The target is a bacterial transcriptional regulator of the AsnC family. The binder is an antibody Fv, numbered sequentially along each chain and not by an antibody scheme.

Target sequence: MAQWTFLTNHAHVLMCVAENPNVRLRDVALQVGITERAAQRIVTELEEAGYLEREREGRRNSYRLHTAMPLRHPLDINHRVGELLAIFARPSEGTVAASTDE

Starting heavy (VH) and light (VL) chains: VH: QVQLVESGGGVVQPGRSLRLSCAASGFTFRRYFMHWVRQAPGKGLEWVAVINLKGSFTYYTDSVKGRFTISRDNSKNTLYLQMNTLRAEDTAVYYCARQKEESSYDGYVWMDVWGKGTTVTVSS VL: DIQMTQSPSSLSASVGDRVTITCRASQSISSSLNWYQQKPGKAPKLLIYAASKLQSGVPSRFSGSGSGTDFTLTISSLQPEDFATYYCQQSRRFPYTFGGGTKVEIK

In silico complex, binder last:
């Protein structure tokens, strides 16, 4: 019986790339729990929508995330990818910037 | 050094079209979100539209949705605003502006560089 | 849309005066508030971003404070070049609305 989750696999792929910009597609697929073909399709969809860019570094891809991109759903449009990823960032990352503003 | 220069403004009748251009120099244009902001004579600033790095995301203020199209050509370092079905209330100085944000921070954006503006007058 | 209410709409002040301009958002915008200065016939210029952070090249007599719905721009000792119109802008929710402006004039 399939169980639903709060985040889509597009979000899970973004999380893998944020953790390791040089991550192998095979490892993304294993971590997310999907096939390599599905992971490759998700990466292509994210790139086409403007959420990441791929660059070839030798035998592997290097990824650049565009954390200033708004989330897609109309309910989420006023939040950016960086905010989503910050939920899962280690506590010491970004803490200095946040504490100076609030 | 960092510069934005708008052009394409003019006087047109209601219902007509204009295309504004914004030429960017002194920075890597393709790496920045870009905005249009307008100011009617004697009035305050009104945000109009935004476009992301490659043009895959756009957003418009309600009064221009369906009539205006923001676009960019990164090979020419140029931002555009196609304005169709112009109305008298679209009369304004139009500014382009570069968005800035903190890469390690999750929500703050601002417009750090502005063009000099181009004037659009819509009258019979 | 988030409405930004700026007050006062205009004020007269002398060189050396402390000037305070307020901006109130119709709903919480956290610290997503920017301040711009505009002189007649010129483009706006960024002064303050993220409510309190000073843009590079802006004199330290300018400061910003606030979070949530209530924000303040302060000029600690007004200079001749500070006579201008000041706008706040929220950048929390589309559309990124501006306040109505505050014109600072010579007394």
């Amino acid at each position: 019986m399939a169980q639903w989750t709060f985040l889509t696999n597009h979000a899970h792929v973004l999380m893998c790339v944020a953790e390791n910009p040089n991550v192998r597609l095979r490892d993304v697929a294993l971590q997310v729990g999907i096939t390599e073909r599905a992971a490759q399709r998700i990466v292509t969809e994210l790139e086409e929508a403007g959420y990441l860019e791929r660059e070839r570094e030798g035998r592997r891809n290097s990824y650049r995330l565009h954390t200033a991109m708004p989330l897609r759903h109309p309910l989420d449009i006023n939040h950016r990818v960086g905010e989503l990823l910050a939920i899962f960032a280690r506590p010491s990352e970004g803490t200095v910037a946040a504490s100076t503003d609030e | 050094q960092v510069q934005l220069v708008e052009s394409g403004g003019g006087v047109v009748q209601p219902g007509r079209s204009l295309r504004l251009s914004c030429a960017a120099s002194g920075f890597t244009f393709r790496r920045y979100f870009m905005h249009w902001v307008r100011q009617a004579p004697g009035k305050g600033l009104e945000w109009v539209a935004v476009i992301n790095l490659k043009g895959s995301f756009t957003y418009y203020t309600d009064s221009v949705k369906g009539r205006f199209t923001i676009s960019r050509d990164n090979s020419k370092n140029t931002l555009y605003l196609q304005m169709n079905t112009l109305r008298a209330e679209d009369t304004a100085v139009y500014y382009c502006a570069r968005q800035k944000e903190e890469s390690s921070y999750d929500g703050y954006v601002w417009m750090d560089v502005w063009g000099k503006g181009t004037t659009v007058t819509v009258s019979s | 849309d988030i409405q930004m209410t700026q007050s006062p709409s205009s004020l007269s002040a002398s060189v050396g005066d402390r000037v305070t301009i307020t901006c109130r958002a119709s709903q919480s915008i956290s610290s997503s508030l920017n301040w711009y200065q505009q002189k007649p016939g010129k483009a706006p210029k960024l002064l303050i971003y993220a409510a309190s952070k000073l843009q590079s090249g802006v004199p330290s007599r300018f400061s910003g404070s606030g979070s949530g719905t209530d924000f303040t721009l302060t000029i600690s000792s007004l200079q001749p070049e500070d006579f201008a119109t000041y706008y706040c802008q929220q950048s929390r929710r589309f559309p990124y609305t501006f306040g109505g402006g505050t014109k600072v004039e010579i007394k």

The site spans the target's E47 to E53, the stretch from R64 to P70, and the region from I77 to E83. All structures and binding changes here are computational predictions, unconfirmed by measurement. Each design is compared with the parent sequence, meaning the best one so far.

The first design combines heavy Y108D with light R93Y/Y96K. Heavy Y108 has no steady contact, light R93 packs on target N78, and light Y96 hydrogen-bonds to target R80. Is it likely to gain or lose affinity? Likely neither, so the parent sequence stays. In a shifted pose, light Y93 still meets N78 and light K96 loses R80, which now forms a salt bridge with heavy D108. One polar contact may make up for the other.

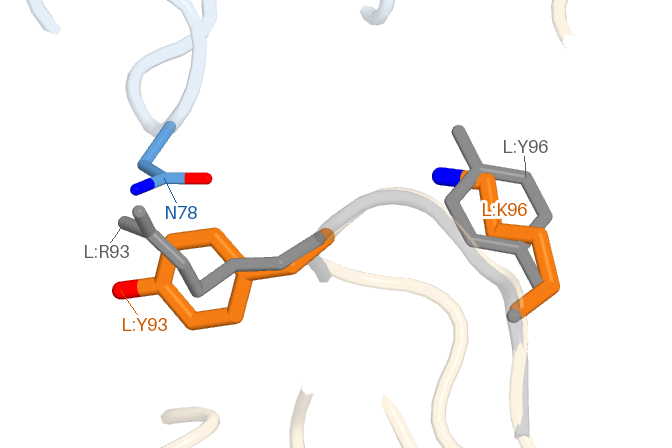
Light R93Y/Y96K near target N78, with the old binder laid onto the new pose, old side chains gray, new ones orange and target residues blue. Each close-up shows one of several predicted models, with close polar atoms joined by dashes; the text follows the consensus of the predictions, so the two can differ.

Heavy Y32, in CDR-H1, has no lasting hold on the target. Does Y32K lose affinity? No, predicted affinity is preserved, and the parent sequence stands. The lysine forms a salt bridge with target D101, but such a pair near the target's chain end may repay little of the cost of shedding water.

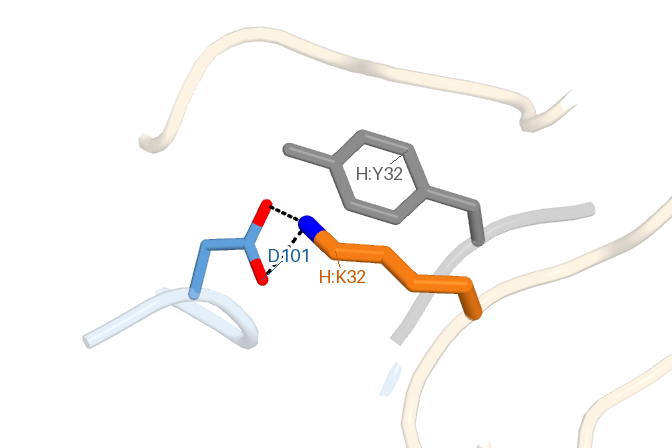
Heavy Y32K beside target D101.

Heavy S56, in CDR-H2, rests against target A49 and hydrogen-bonds to its backbone. True or false: with S56W, is predicted binding poorer? True, and the change is dropped. The model finds no reliable placement for this binder. Tryptophan lacks the hydroxyl and is probably too bulky for so close an approach.

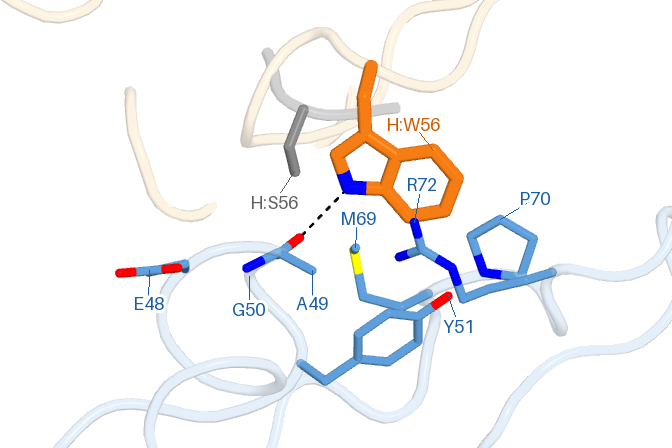
Heavy S56W among target E48 to Y51, M69, P70 and R72.

Now take heavy R30S/R31D/Y32K/D106S. Heavy R31 pairs with target E53 but lies near the like charge of target R64, heavy D106 grazes target E83, and the other two make no steady contact. Should affinity rise or fall? It is predicted to rise, and this becomes the parent sequence. Heavy D31 pairs with R64 while lying near E53, S106 still grazes E83, and S30 and K32 stay free. The pose shifts, bringing heavy Y105 against target L85. Relief of repulsion near R64 or E83 may help, though no single change can take the credit.

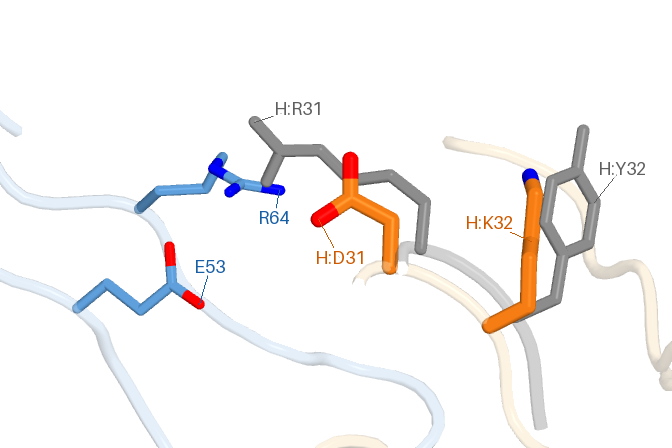
Heavy R31D/Y32K with target E53 and R64.

The next design joins heavy L53K/G107I to light F94Q. Heavy L53 packs on target H66, and heavy G107 brushes target R80 and E83. Light F94 covers target P70 and I77, and its backbone bonds to N78. Does this lose affinity? Yes, the predicted loss is large, and the design is discarded. No trustworthy pose emerges. Two hydrophobic contacts turn polar and a glycine gains bulk, any of which could be responsible.

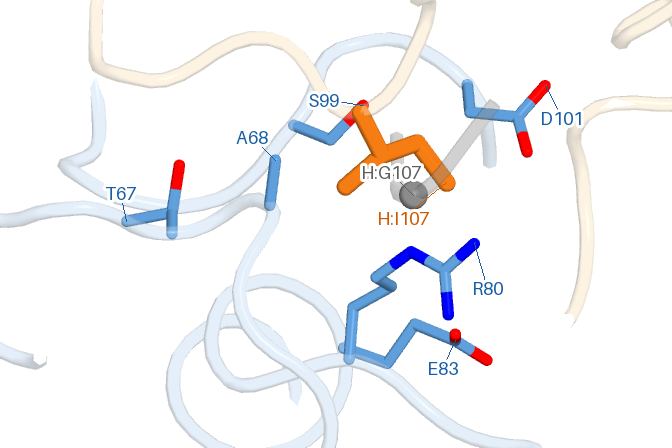
Heavy G107I amid target T67, A68, R80, E83, S99 and D101.

Consider heavy S56T/E102Y/W110F, where only S56 has a steady partner, target A49. Is it true that modelled binding suffers? False; it improves, and all three changes carry forward. Heavy T56 keeps both contacts with A49, Y102 just reaches target A98, and F110 stays free. As the pose moves, the heavy S104 backbone bonds to target T67, while heavy Y105 leaves T67 and L85. Threonine preserves the hydroxyl, but the gain could equally come from a resettled CDR-H3.

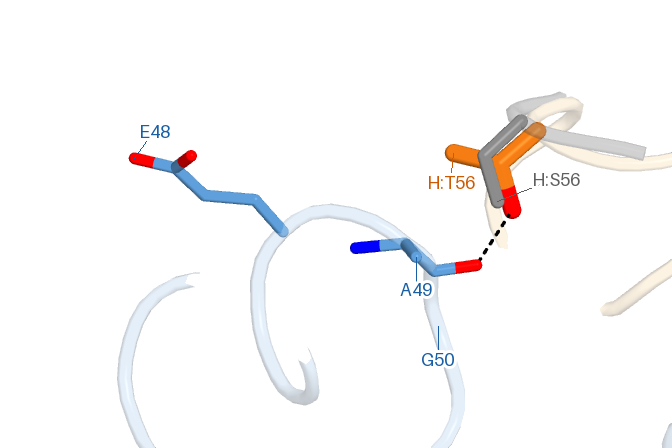
Heavy S56T beside target E48, A49 and G50.

Heavy S104 now holds target T67 through its backbone. Would S104N gain or lose affinity? Probably neither, and serine stays. Asparagine keeps that bond and adds another to T67, while heavy K54 trades its bond to the target's E47 backbone for packing on E53. The extra hydrogen bond may merely replace one with water.

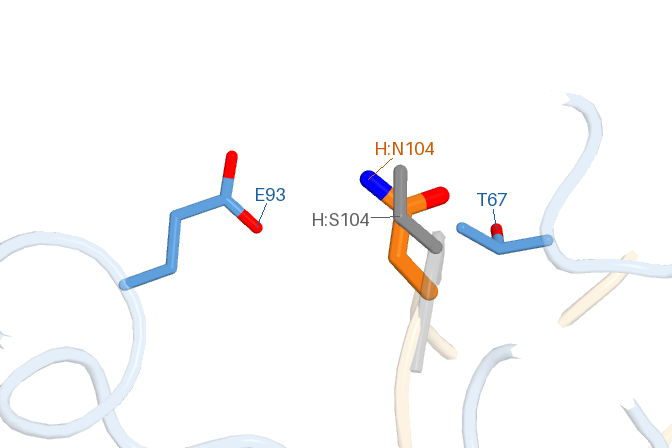
Heavy S104N with target T67 and E93.

Another design pairs heavy F57W/S106D with light R93P/Y96G. Heavy F57 lies across target M69, P70 and I77, and heavy S106 skims target E83. Light R93 and Y96 meet target N78 and R80. Is affinity lost? Yes, heavily in the prediction, so none of these changes is kept. Without a dependable pose, the cause is open: tryptophan may crowd the patch, aspartate may repel E83, and proline and glycine may distort CDR-L3.

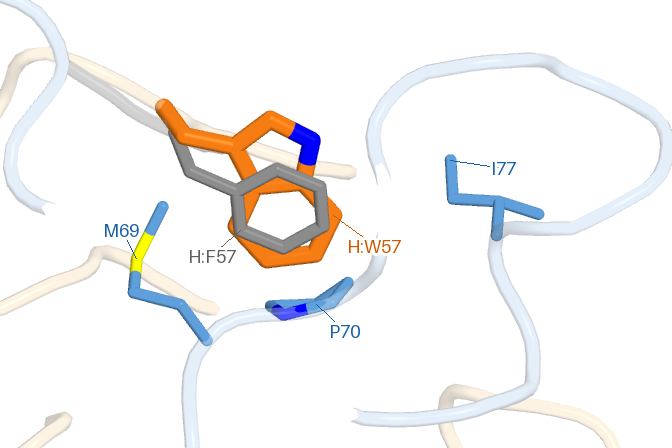
Heavy F57W laid onto the earlier pose, with target M69, P70 and I77.

Heavy S103, in CDR-H3, has no steady target partner. True or false: is S103D expected to bind less well? False; it is expected to bind better and becomes the parent sequence. The aspartate has no steady partner either. Heavy K54 moves from the target's E47 backbone to E53, but it did so with S104N to no benefit, so the contacts leave this gain unexplained.

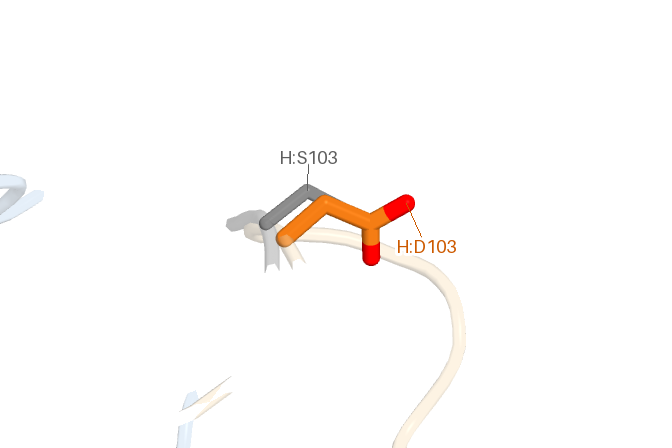
Heavy S103D, with no target residue near enough to draw.

In heavy L53R/Y59R/Y105F, L53 starts against target H66 and Y59 against target I77. Heavy Y105 packs on target A86, T95 and V96, bonds to the V96 backbone, and shares a backbone-to-backbone bond with E83. Which way is affinity likely to go? Sharply down, and the design is set aside. Its placement is uncertain. Charges at two packing positions could be costly, as could losing the tyrosine hydroxyl.

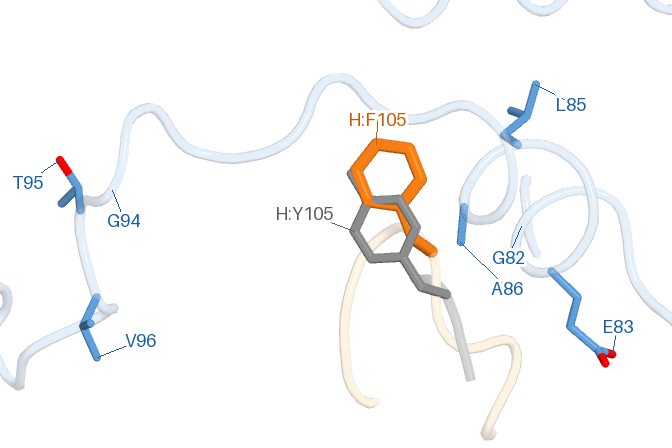
Heavy Y105F among target G82, E83, L85, A86 and G94 to V96.

Heavy D31 forms a salt bridge with target R64 and sits near the like charge of target D101. Does D31S lose affinity? No, computed affinity holds, and aspartate is retained. Serine makes no steady contact, and heavy K54 returns to target E47. Attraction and repulsion may have roughly cancelled, leaving the bridge dispensable.

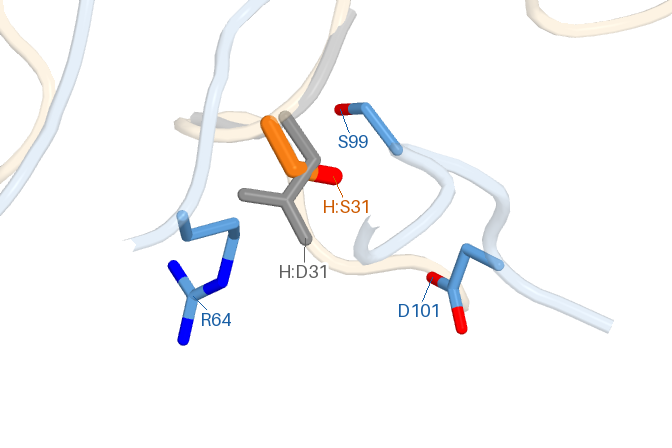
Heavy D31S near target R64, S99 and D101.

Heavy D31R/K32Y/S104Y/S106L restores two starting residues and enlarges two serines. Heavy D31 pairs with target R64, K32 and S106 lightly touch target D101 and E83, and S104 bonds to target T67. Is it true that predicted binding weakens? True, so the parent sequence remains. In a shifted pose, heavy R31 faces R64 with no salt bridge, Y32 is free, Y104 adds packing on T67, and L106 still only skims E83. Repulsion from R64 is a plausible cause, though it is not isolated.

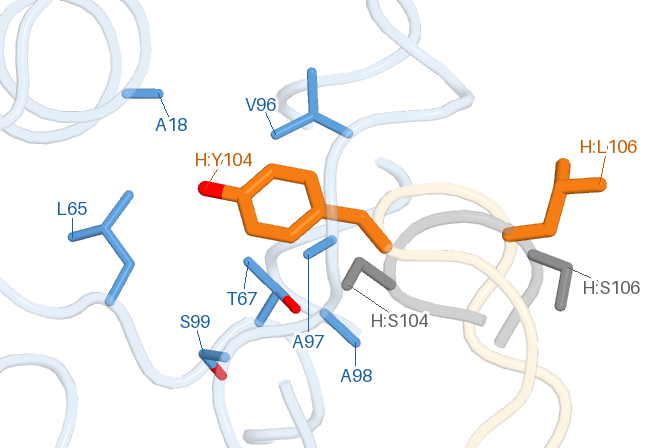
Heavy S104Y/S106L with target A18, L65, T67 and V96 to S99.

Now combine heavy S104N/S106P/V109I with light R92I. Heavy S104 bonds to target T67, S106 grazes target E83, and V109 packs on target R80. Light R92 hydrogen-bonds to target H79 and the N78 backbone. Is a gain or a loss likely? A large loss is predicted, and the design is rejected. Heavy N104 leaves T67 for A98, P106 packs on E83, I109 keeps R80, and Y105 loses A86. Light I92 forfeits both bonds, and new backbone bonds to R80 from heavy G107 and light S91 do not compensate. Since S104N alone was tolerated, suspicion falls mainly on the stiff proline and the missing arginine.

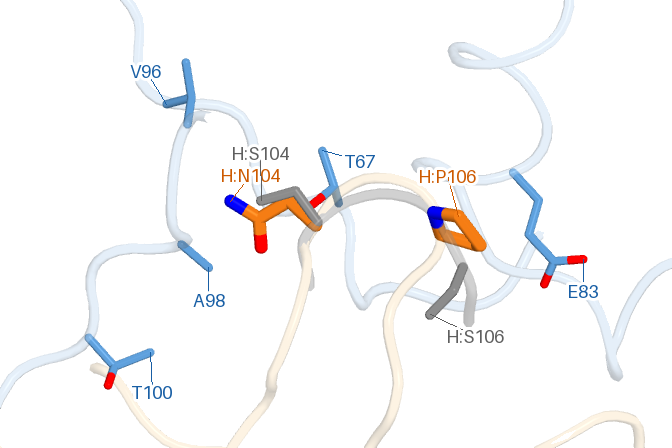
Heavy S104N/S106P with target T67, E83, V96, A98 and T100.

Heavy T56 packs on target A49 and bonds to its backbone. Does T56G cost affinity? Yes, in the model, so threonine stays. Glycine loses both contacts, and neighboring heavy F57 loses target M69. Together with S56W, this suggests that the position needs a small side chain with a hydroxyl.

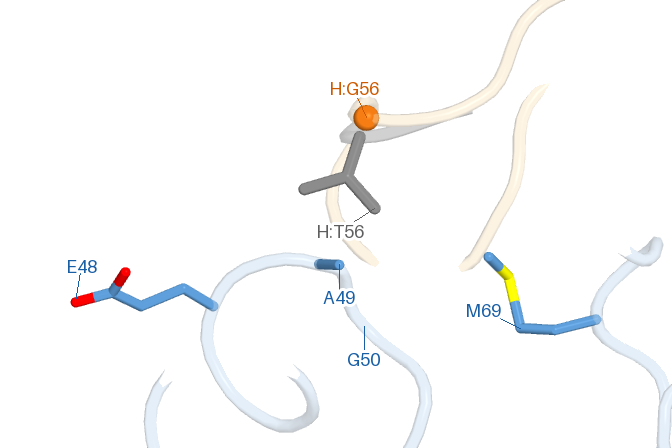
Heavy T56G beside target E48, A49, G50 and M69.

Heavy F57 spans target M69, P70 and I77. True or false: with F57T, does the modelled binder fall short of the parent sequence? True, by a wide margin, and phenylalanine is kept. No convincing pose remains. Threonine is probably too short and polar to cover this hydrophobic patch, and here no other change shares the blame.

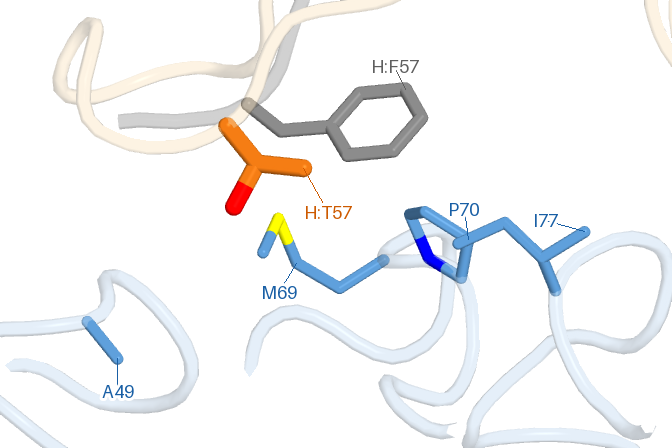
Heavy F57T facing target A49, M69, P70 and I77.

Heavy F57P/R98Y comes with light Y96T. Heavy F57 covers that same patch, heavy R98 has no steady target contact, and light Y96 bonds to target R80. Is affinity likely to climb or drop? It is likely to drop steeply, leaving the parent sequence in place. The complex cannot be modelled with confidence. Losing the heavy F57 ring may be enough, as F57T suggests, though the other changes could contribute.

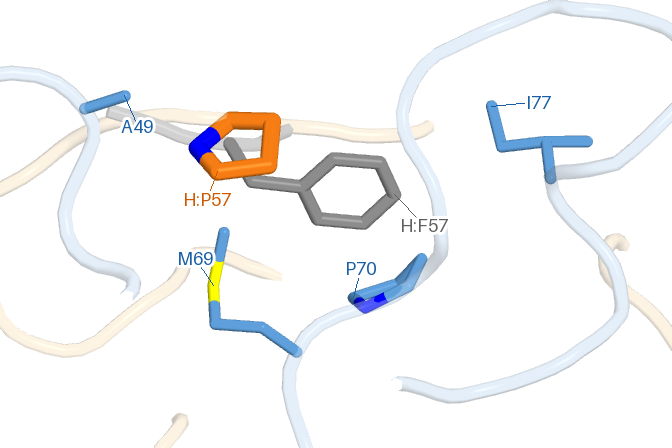
Heavy F57P laid onto the earlier pose, with target A49, M69, P70 and I77.

Heavy L53 leans on target H66. Does L53I lose affinity? No, it is predicted to be preserved, and leucine stays. Isoleucine packs on H66 too, so a similarly sized hydrocarbon seems to serve equally well.

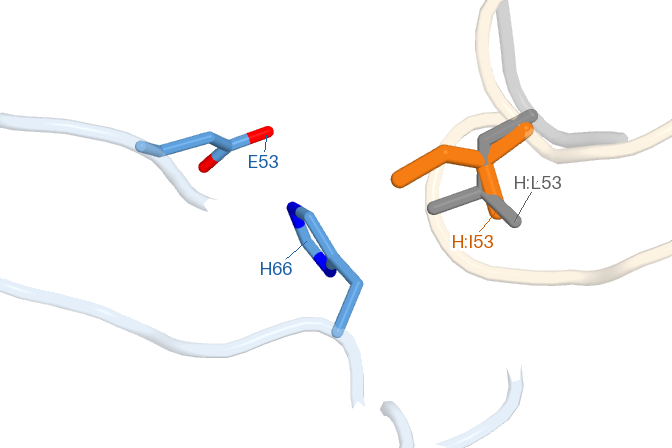
Heavy L53I with target E53 and H66.

The best design overall is the one that introduced S103D, carrying heavy R30S/R31D/Y32K/S56T/E102Y/S103D/D106S/W110F and an unchanged light chain. It is predicted to bind far better than the starting design, with moderate confidence in its interface.

Final sequence: VH: QVQLVESGGGVVQPGRSLRLSCAASGFTFSDKFMHWVRQAPGKGLEWVAVINLKGTFTYYTDSVKGRFTISRDNSKNTLYLQMNTLRAEDTAVYYCARQKEYDSYSGYVFMDVWGKGTTVTVSS VL: DIQMTQSPSSLSASVGDRVTITCRASQSISSSLNWYQQKPGKAPKLLIYAASKLQSGVPSRFSGSGSGTDFTLTISSLQPEDFATYYCQQSRRFPYTFGGGTKVEIK

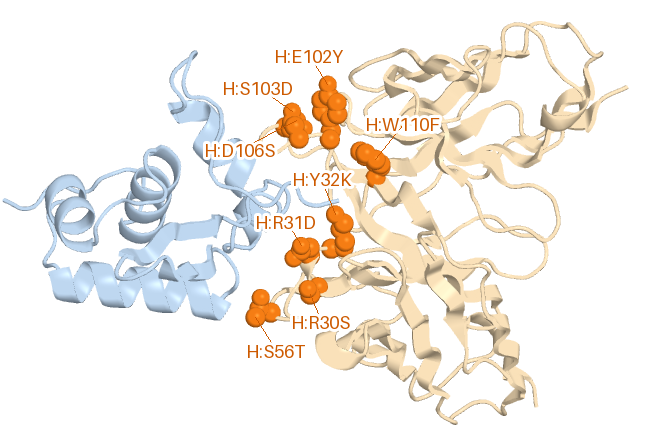
The whole final complex, with the target pale blue, the binder pale orange and side chains that differ from the start as orange spheres.

The predictions favor aromatic cover over the target's A68, M69, P70 and I77, supplied by heavy F33, F57 and Y59 and light F94, with the clearest evidence for phenylalanine at heavy 57. They favor threonine or serine at heavy 56 against target A49, and leucine or isoleucine at heavy 53 against target H66. Near target R64, aspartate or serine serves at heavy 31, and aspartate is preferred at heavy 103 for reasons the contacts do not reveal. Heavy Y105 against target E83, A86, T95 and V96, and the hydrogen bonds from light R92 and Y96 to target N78, H79 and R80, look worth preserving, although none was changed alone.

The predictions argue against shrinking heavy 57 and against glycine or tryptophan at heavy 56. More tentatively, since these came with other changes, they discourage positive charge at heavy 31, 53 or 59 and bulk or proline at heavy 106 and 107. An added salt bridge or hydrogen bond is not in itself enough to improve predicted binding to this target.